The target is the Stage 0 sporulation protein A homolog from Clostridium sp. BL8, possibly just one domain of it.

Target sequence: MNCIIIDDEFPAIEELSYFINNYSSIIIIEKFDDSIKALQFVQNNSVDIIFLDINMPKLDGMTFSRVINTLKSKPLIVFISAYREHALEAFEVSAFDYILKPYPEDRIIATLKKLENSNYINK

Starting minibinder: MMSDEELYEKAGEKGKELVKKLDGEESEKFKRFLEKLPEVAKKNPYRSFWLEIIIEVLEEELEEAQ

Predicted starting complex, target first:
């Protein structure tokens, strides 16, 4: 089970990487600060999970998610956002989870356990 | 101490209240939320964290809509 991280803030990428590497068996295969490059990667590579910052300056995460949801083998999308107002829109695109920054340790670990226990990935 | 069913019902009630109070494009996102709520809420086994955030957002929208 693999993932990518998309966030335009390098400290946020590093913090999330720490939790994924230390509290899960999920393998980070790429990290992006550019959602267009991330989109190209997902179209050409098998990705199980996308950790996605909604609030990116160039391409918003909701538009990215709508494009990803048109793929035949759709990744699970976990939004990570400083803003709670997008939680409704994330619901509309059937995201796996929505995590509010700054997140406590137990919040992100709970999501990682949900991802590892997901029957959807195993089938 | 709210169960997933109680959170689901509360989110639904708040969404319906907003649809009644708001017009046009502002109400449409809450109508779409209500249409998807039963399926998405049932598929996510740990949805209570998400529903709590959604209820907070809905309550803030209701206060602003007064």

Every structure and effect described here comes from computer predictions evaluated at the interface, and none is measured.

## Mutant 1

We begin with F33L+E56Y+E60D. The starting binder cannot be placed reliably on the target, so the old residues have no contacts to report. The mutant ranks worse. Its position is also uncertain, leaving no structural explanation, and we keep the start as the running best.

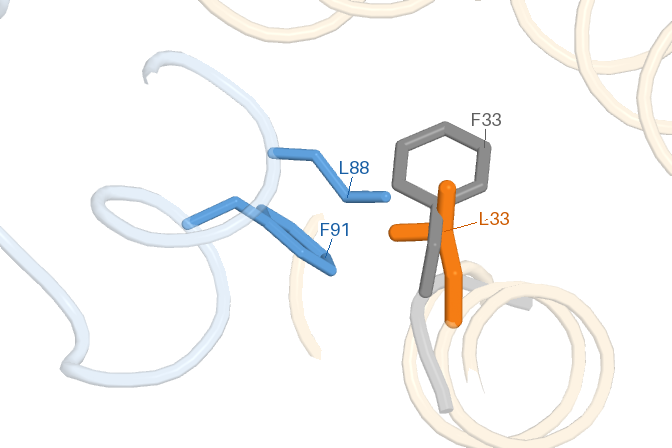
F33L near target Leu88 and Phe91, with the old side chain gray, the new one orange and target residues blue. These views use one predicted model apiece and draw its polar contacts as dashes; only those that persist from model to model count as bonds in the text.

## Mutant 2

Next is K29E+V40N+R47K+W50F, again with no dependable contacts beforehand. Predicted binding is improved, and this becomes the running best.

Now we can see an interface. Phe50, in the binder's third helix, lies against target Ala87, Ala90, Phe91 and the stretch from Ala95 to Tyr98. Binder Asn40 meets target Phe91, while Glu29 and Lys47 only graze the surface. Phenylalanine may fit this largely hydrophobic patch better than bulkier tryptophan, but the swaps share the credit.

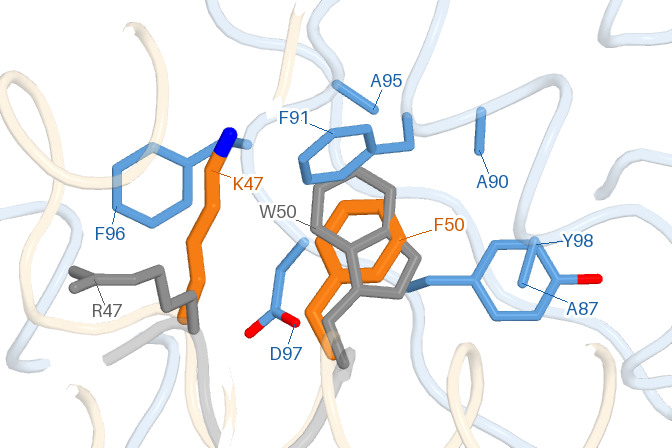
W50F and R47K with target Ala87, Ala90, Phe91 and Ala95 through Tyr98.

## Mutant 3

E29K restores the original lysine in the binder's second helix, where Glu29 brushes target Leu88 and Glu92. This swap is predicted to improve binding, and we carry it forward. Lys29 only skims target Glu92, and binder Lys36 gains contact with target Phe91. Removing a negative charge near a glutamate probably helps.

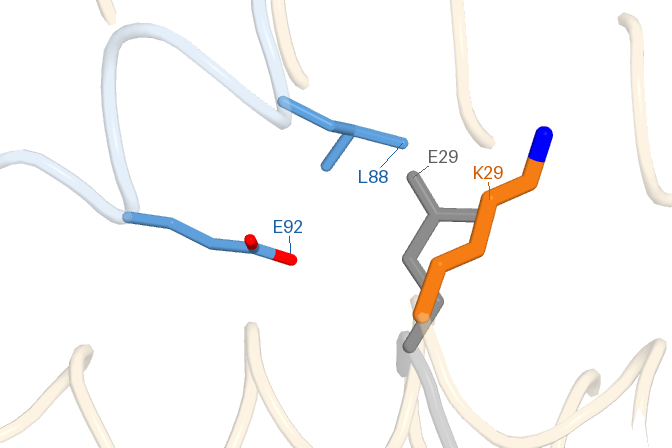
E29K beside target Leu88 and Glu92.

## Mutant 4

L37Y+F49Y+F50Y introduces three tyrosines. Binder Leu37 rests on target Phe91, Phe49 on Arg107, and Phe50 on the patch around Phe91. The mutant ranks far worse and has no reliable placement. Added bulk or buried hydroxyls could disrupt the packing, though we cannot single out a swap.

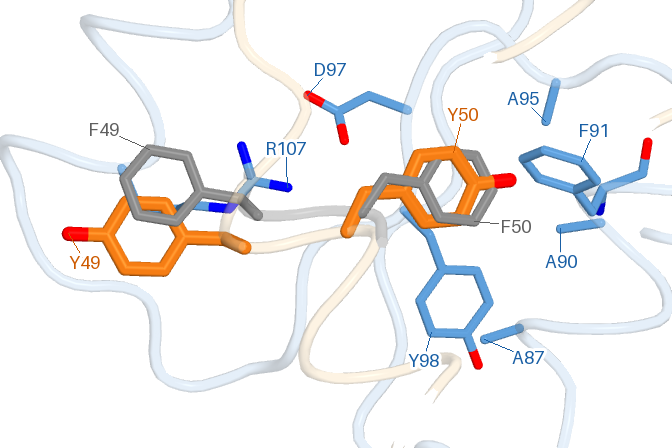
F50Y and F49Y with target residues including Ala90, Phe91, Tyr98 and Arg107.

## Mutant 5

In K29F+F49Y+I54V, the outgoing Lys29 skims target Glu92, Phe49 contacts Arg107, and Ile54 sits against Ala87, Leu88 and Phe91. Predicted binding is reduced.

Phe29 reaches target Leu88, Glu89 and Glu92, and Tyr49 keeps Arg107, but the shorter Val54 loses Leu88. Binder Ile53 gains target Ala87, while Lys36 leaves Phe91. Thinner packing at the center may outweigh the additions at the edge.

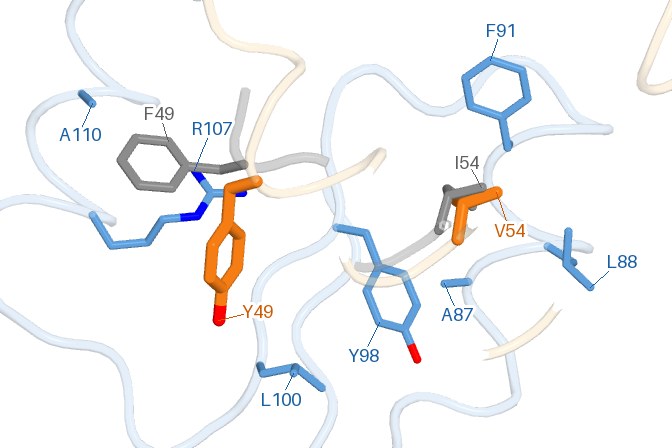
I54V and F49Y with target residues including Ala87, Leu88, Phe91 and Arg107.

## Mutant 6

Consider M1S+K29F+Y46D. Binder Met1 has no consistent partner, Lys29 is near target Glu92, and Tyr46, in a loop, leans on target Lys114. Predicted binding is essentially unchanged, so the running best stays. Phe29 again spreads along the target's helix, and Asp46 adds a backbone hydrogen bond to Lys114. Extra contacts need not mean a better rank.

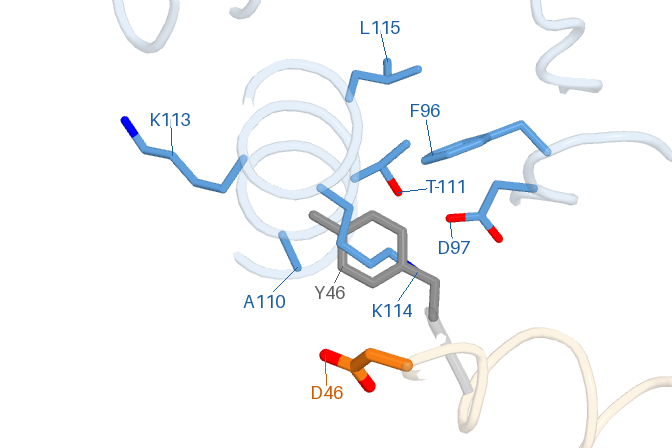
Y46D near target Phe96, Asp97 and Lys114.

## Mutant 7

F30I+R32Y+L58G replaces binder Phe30 and Leu58, both against target Leu88, and Arg32, which forms a salt bridge with target Glu92. These swaps are predicted to impair binding severely, and the model can no longer place the binder with confidence. Lost charge pairing, less cover for Leu88 and a helix-loosening glycine could all contribute.

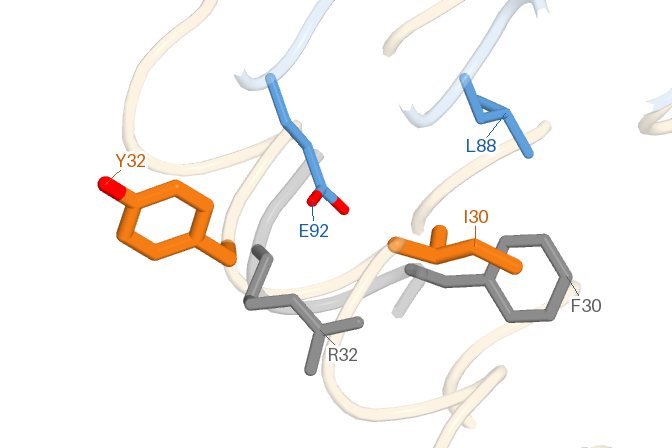
R32Y and F30I overlaid on the earlier design's pose, with target Leu88 and Glu92.

## Mutant 8

I53Q changes a third-helix residue that touches target Arg84, Tyr98 and Leu100. The mutant ranks worse. Gln53 retains only Leu100, and although binder Asn40 gains a hydrogen bond to target Ser94, Lys36 loses Phe91. A branched hydrophobic side chain seems to fill this spot better than a flexible polar one.

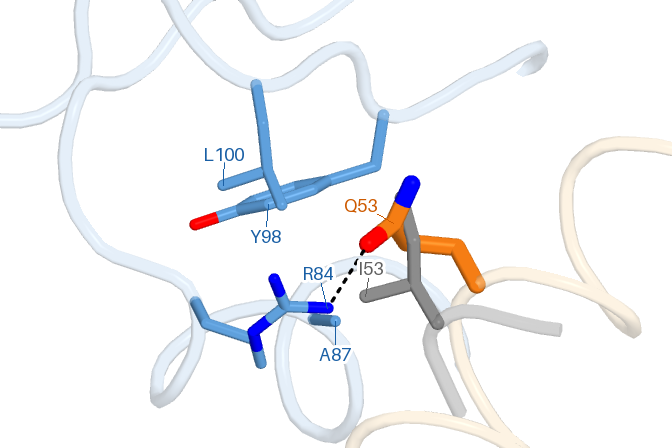
I53Q among target Arg84, Ala87, Tyr98 and Leu100.

## Mutant 9

With F33L+Y46D, we alter binder Phe33, which covers target Leu88 and Phe91, and Tyr46, next to target Lys114. It ranks about level with the running best and is set aside. Leu33 keeps both partners, and Asp46 again makes its backbone hydrogen bond. Position 33 apparently does not need an aromatic ring.

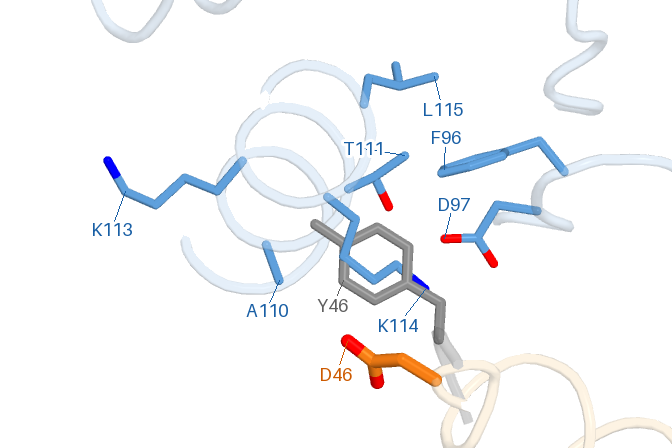
Y46D with target residues including Ala110, Thr111 and Lys114.

## Mutant 10

Y8R+Y46D pairs the same loop swap, beside target Lys114, with one in the first helix, where Tyr8 grazes target Phe91. Predicted binding is improved, giving a new running best.

Arg8 remains marginal, Asp46 hydrogen-bonds to Lys114 through the backbone, and binder Ile54 loses target Leu88. Earlier mutants with Y46D made no headway, which hints at a role for Arg8, but it is never tested alone and its contacts don't explain the gain.

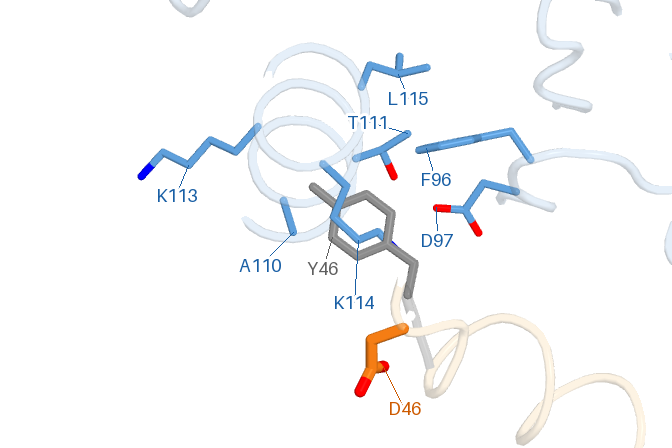
Y46D facing target Lys114, with Phe96 and Asp97 nearby.

## Mutant 11

Now take F33M+D46S+K47Q. Binder Phe33 covers target Leu88 and Phe91, Asp46 bonds to Lys114, and Lys47 hydrogen-bonds to the backbone of Ala95 and Phe96. The mutant ranks better, and all three swaps are kept.

Met33 and Ser46 preserve those contacts, while Gln47 only brushes the target. Binder Asn40 now hydrogen-bonds to target Ser94, and Asn44 to the backbone of Phe96, although Phe50 loses Ala87 and Leu58 loses Leu88. Removing the lysine may let the asparagines settle against this target loop.

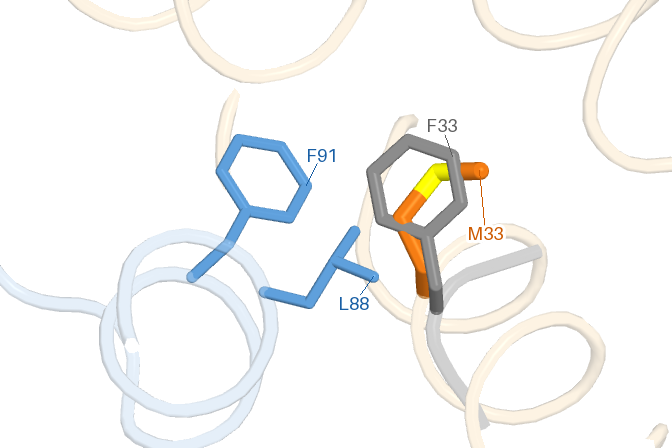
F33M against target Leu88 and Phe91.

## Mutant 12

Q47K puts lysine back where binder Gln47 lightly touches target Phe91 and Lys114. This swap is predicted to impair binding sharply. Lys47 hydrogen-bonds to the backbone of target Ala95, but binder Asn40 loses its bonds to Ser94 and the Phe91 backbone. The lysine seems to gain its own bond at the expense of more useful ones.

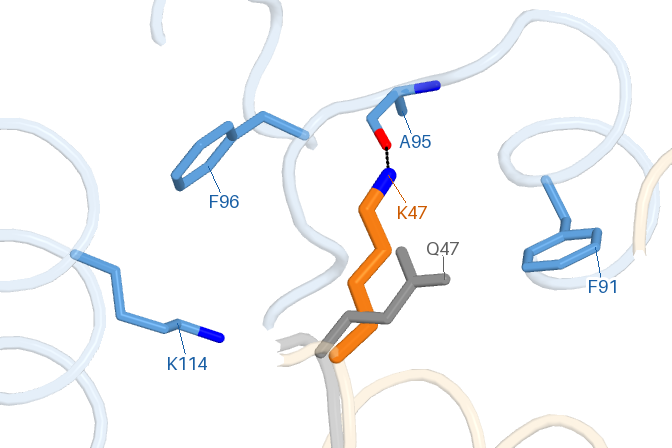
Q47K near target Phe91, Ala95, Phe96 and Lys114.

## Mutant 13

Q47K+F49Y changes the same lightly engaged glutamine along with binder Phe49, which rests on target Arg107. Predicted binding is reduced. Lys47 bonds to the backbone of target Phe96, Tyr49 keeps Arg107, and Asn40 loses the same hydrogen bonds. New packing by binder Pro45 on target Phe96 and Lys114, and by Phe50 on Ala87, may soften the loss.

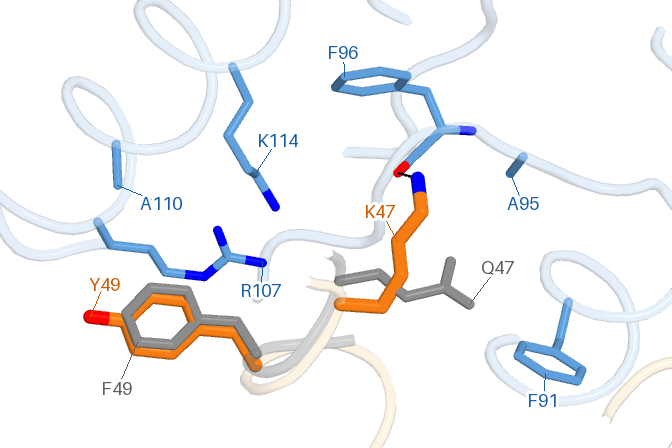
F49Y and Q47K with target residues including Ala95, Phe96 and Arg107.

## Mutant 14

K43I+F50M replaces binder Lys43, just within reach of target Ser94, and Phe50, spread across Ala90, Phe91 and Ala95 through Tyr98. It ranks much worse. Ile43 stays peripheral, Met50 gives up target Ala95 and Phe96, and binder Ile54 slips off target Leu88. Losing the broad ring is the likelier cause, though the swaps are not separated.

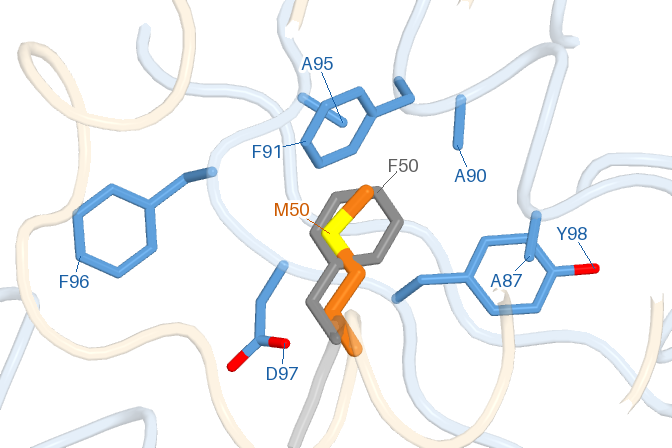
F50M with target Ala87, Ala90, Phe91 and Ala95 through Tyr98.

## Mutant 15

F50Y+L51E alters that same phenylalanine and its neighbor Leu51, which contacts target Phe91. Predicted binding is greatly reduced, and no trustworthy arrangement emerges. Burying a hydroxyl or a charge here is plausibly costly. Both mutants with Tyr50 lose their placement, but each carries other swaps.

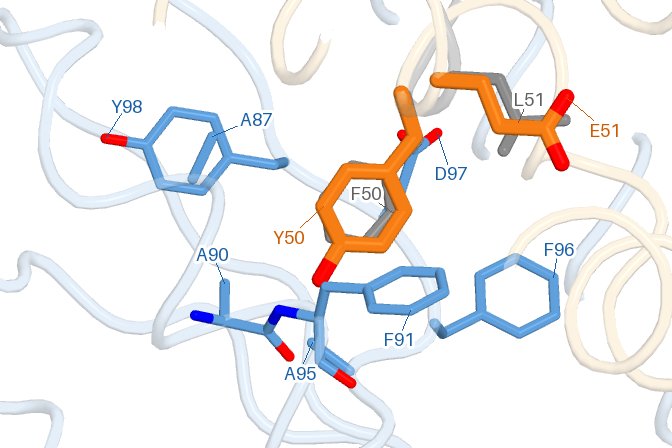
F50Y and L51E with target residues including Ala90, Phe91, Phe96 and Tyr98.

## Mutant 16

M33Y replaces the binder methionine lying across target Leu88 and Phe91. The mutant ranks far worse. Tyr33 touches the same residues, so the contacts don't explain the drop. Since phenylalanine and leucine were tolerated in earlier designs, the hydroxyl may be what fits poorly.

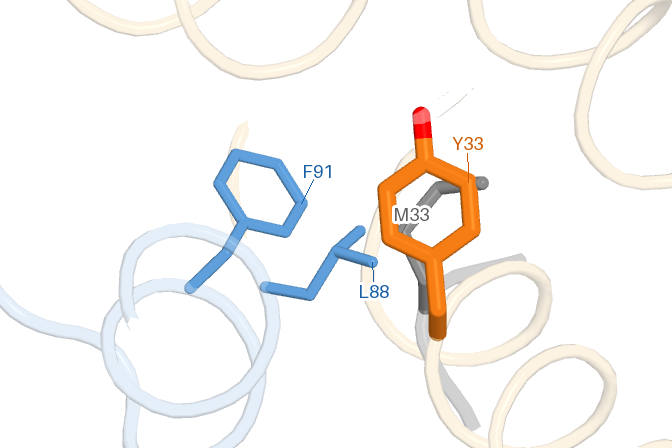
M33Y beside target Leu88 and Phe91.

## What the target asks for

The overall best is mutant 11, which differs from the start by Y8R+F33M+V40N+Y46S+R47Q+W50F. It ranks far better than the start and has a confidently predicted interface.

Final sequence: MMSDEELREKAGEKGKELVKKLDGEESEKFKRMLEKLPENAKKNPSQSFFLEIIIEVLEEELEEAQ

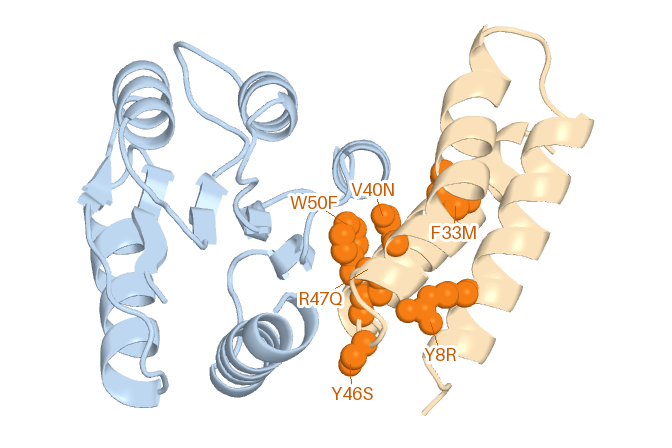
The final complex, with the target pale blue, the binder pale orange and side chains that differ from the start as orange spheres.

The predictions favor hydrophobic cover for target Leu88 and Phe91, supplied by binder Phe30, Met33, Leu37, Leu51, Ile54 and Val57. They also favor phenylalanine at binder position 50, reaching from target Ala90 to Tyr98, and isoleucine at 53, against Tyr98 and Leu100.

Around this core, the favored design uses polar partners. Binder Asn40 and Asn44 hydrogen-bond to target Ser94 and the backbone of Phe91 and Phe96, and position 46 makes a backbone bond to Lys114. Binder Arg32 pairs with target Glu92, Glu56 and Glu60 pair with Arg84, and Phe49 rests on Arg107.

In the binder, the predictions argue against glutamate at 29, tyrosine at 33, glutamine at 53, and lysine in place of Gln47. Less certainly, because the swaps came in groups, they discourage replacing Phe50, shrinking the residues around target Leu88, or putting charge into the hydrophobic core.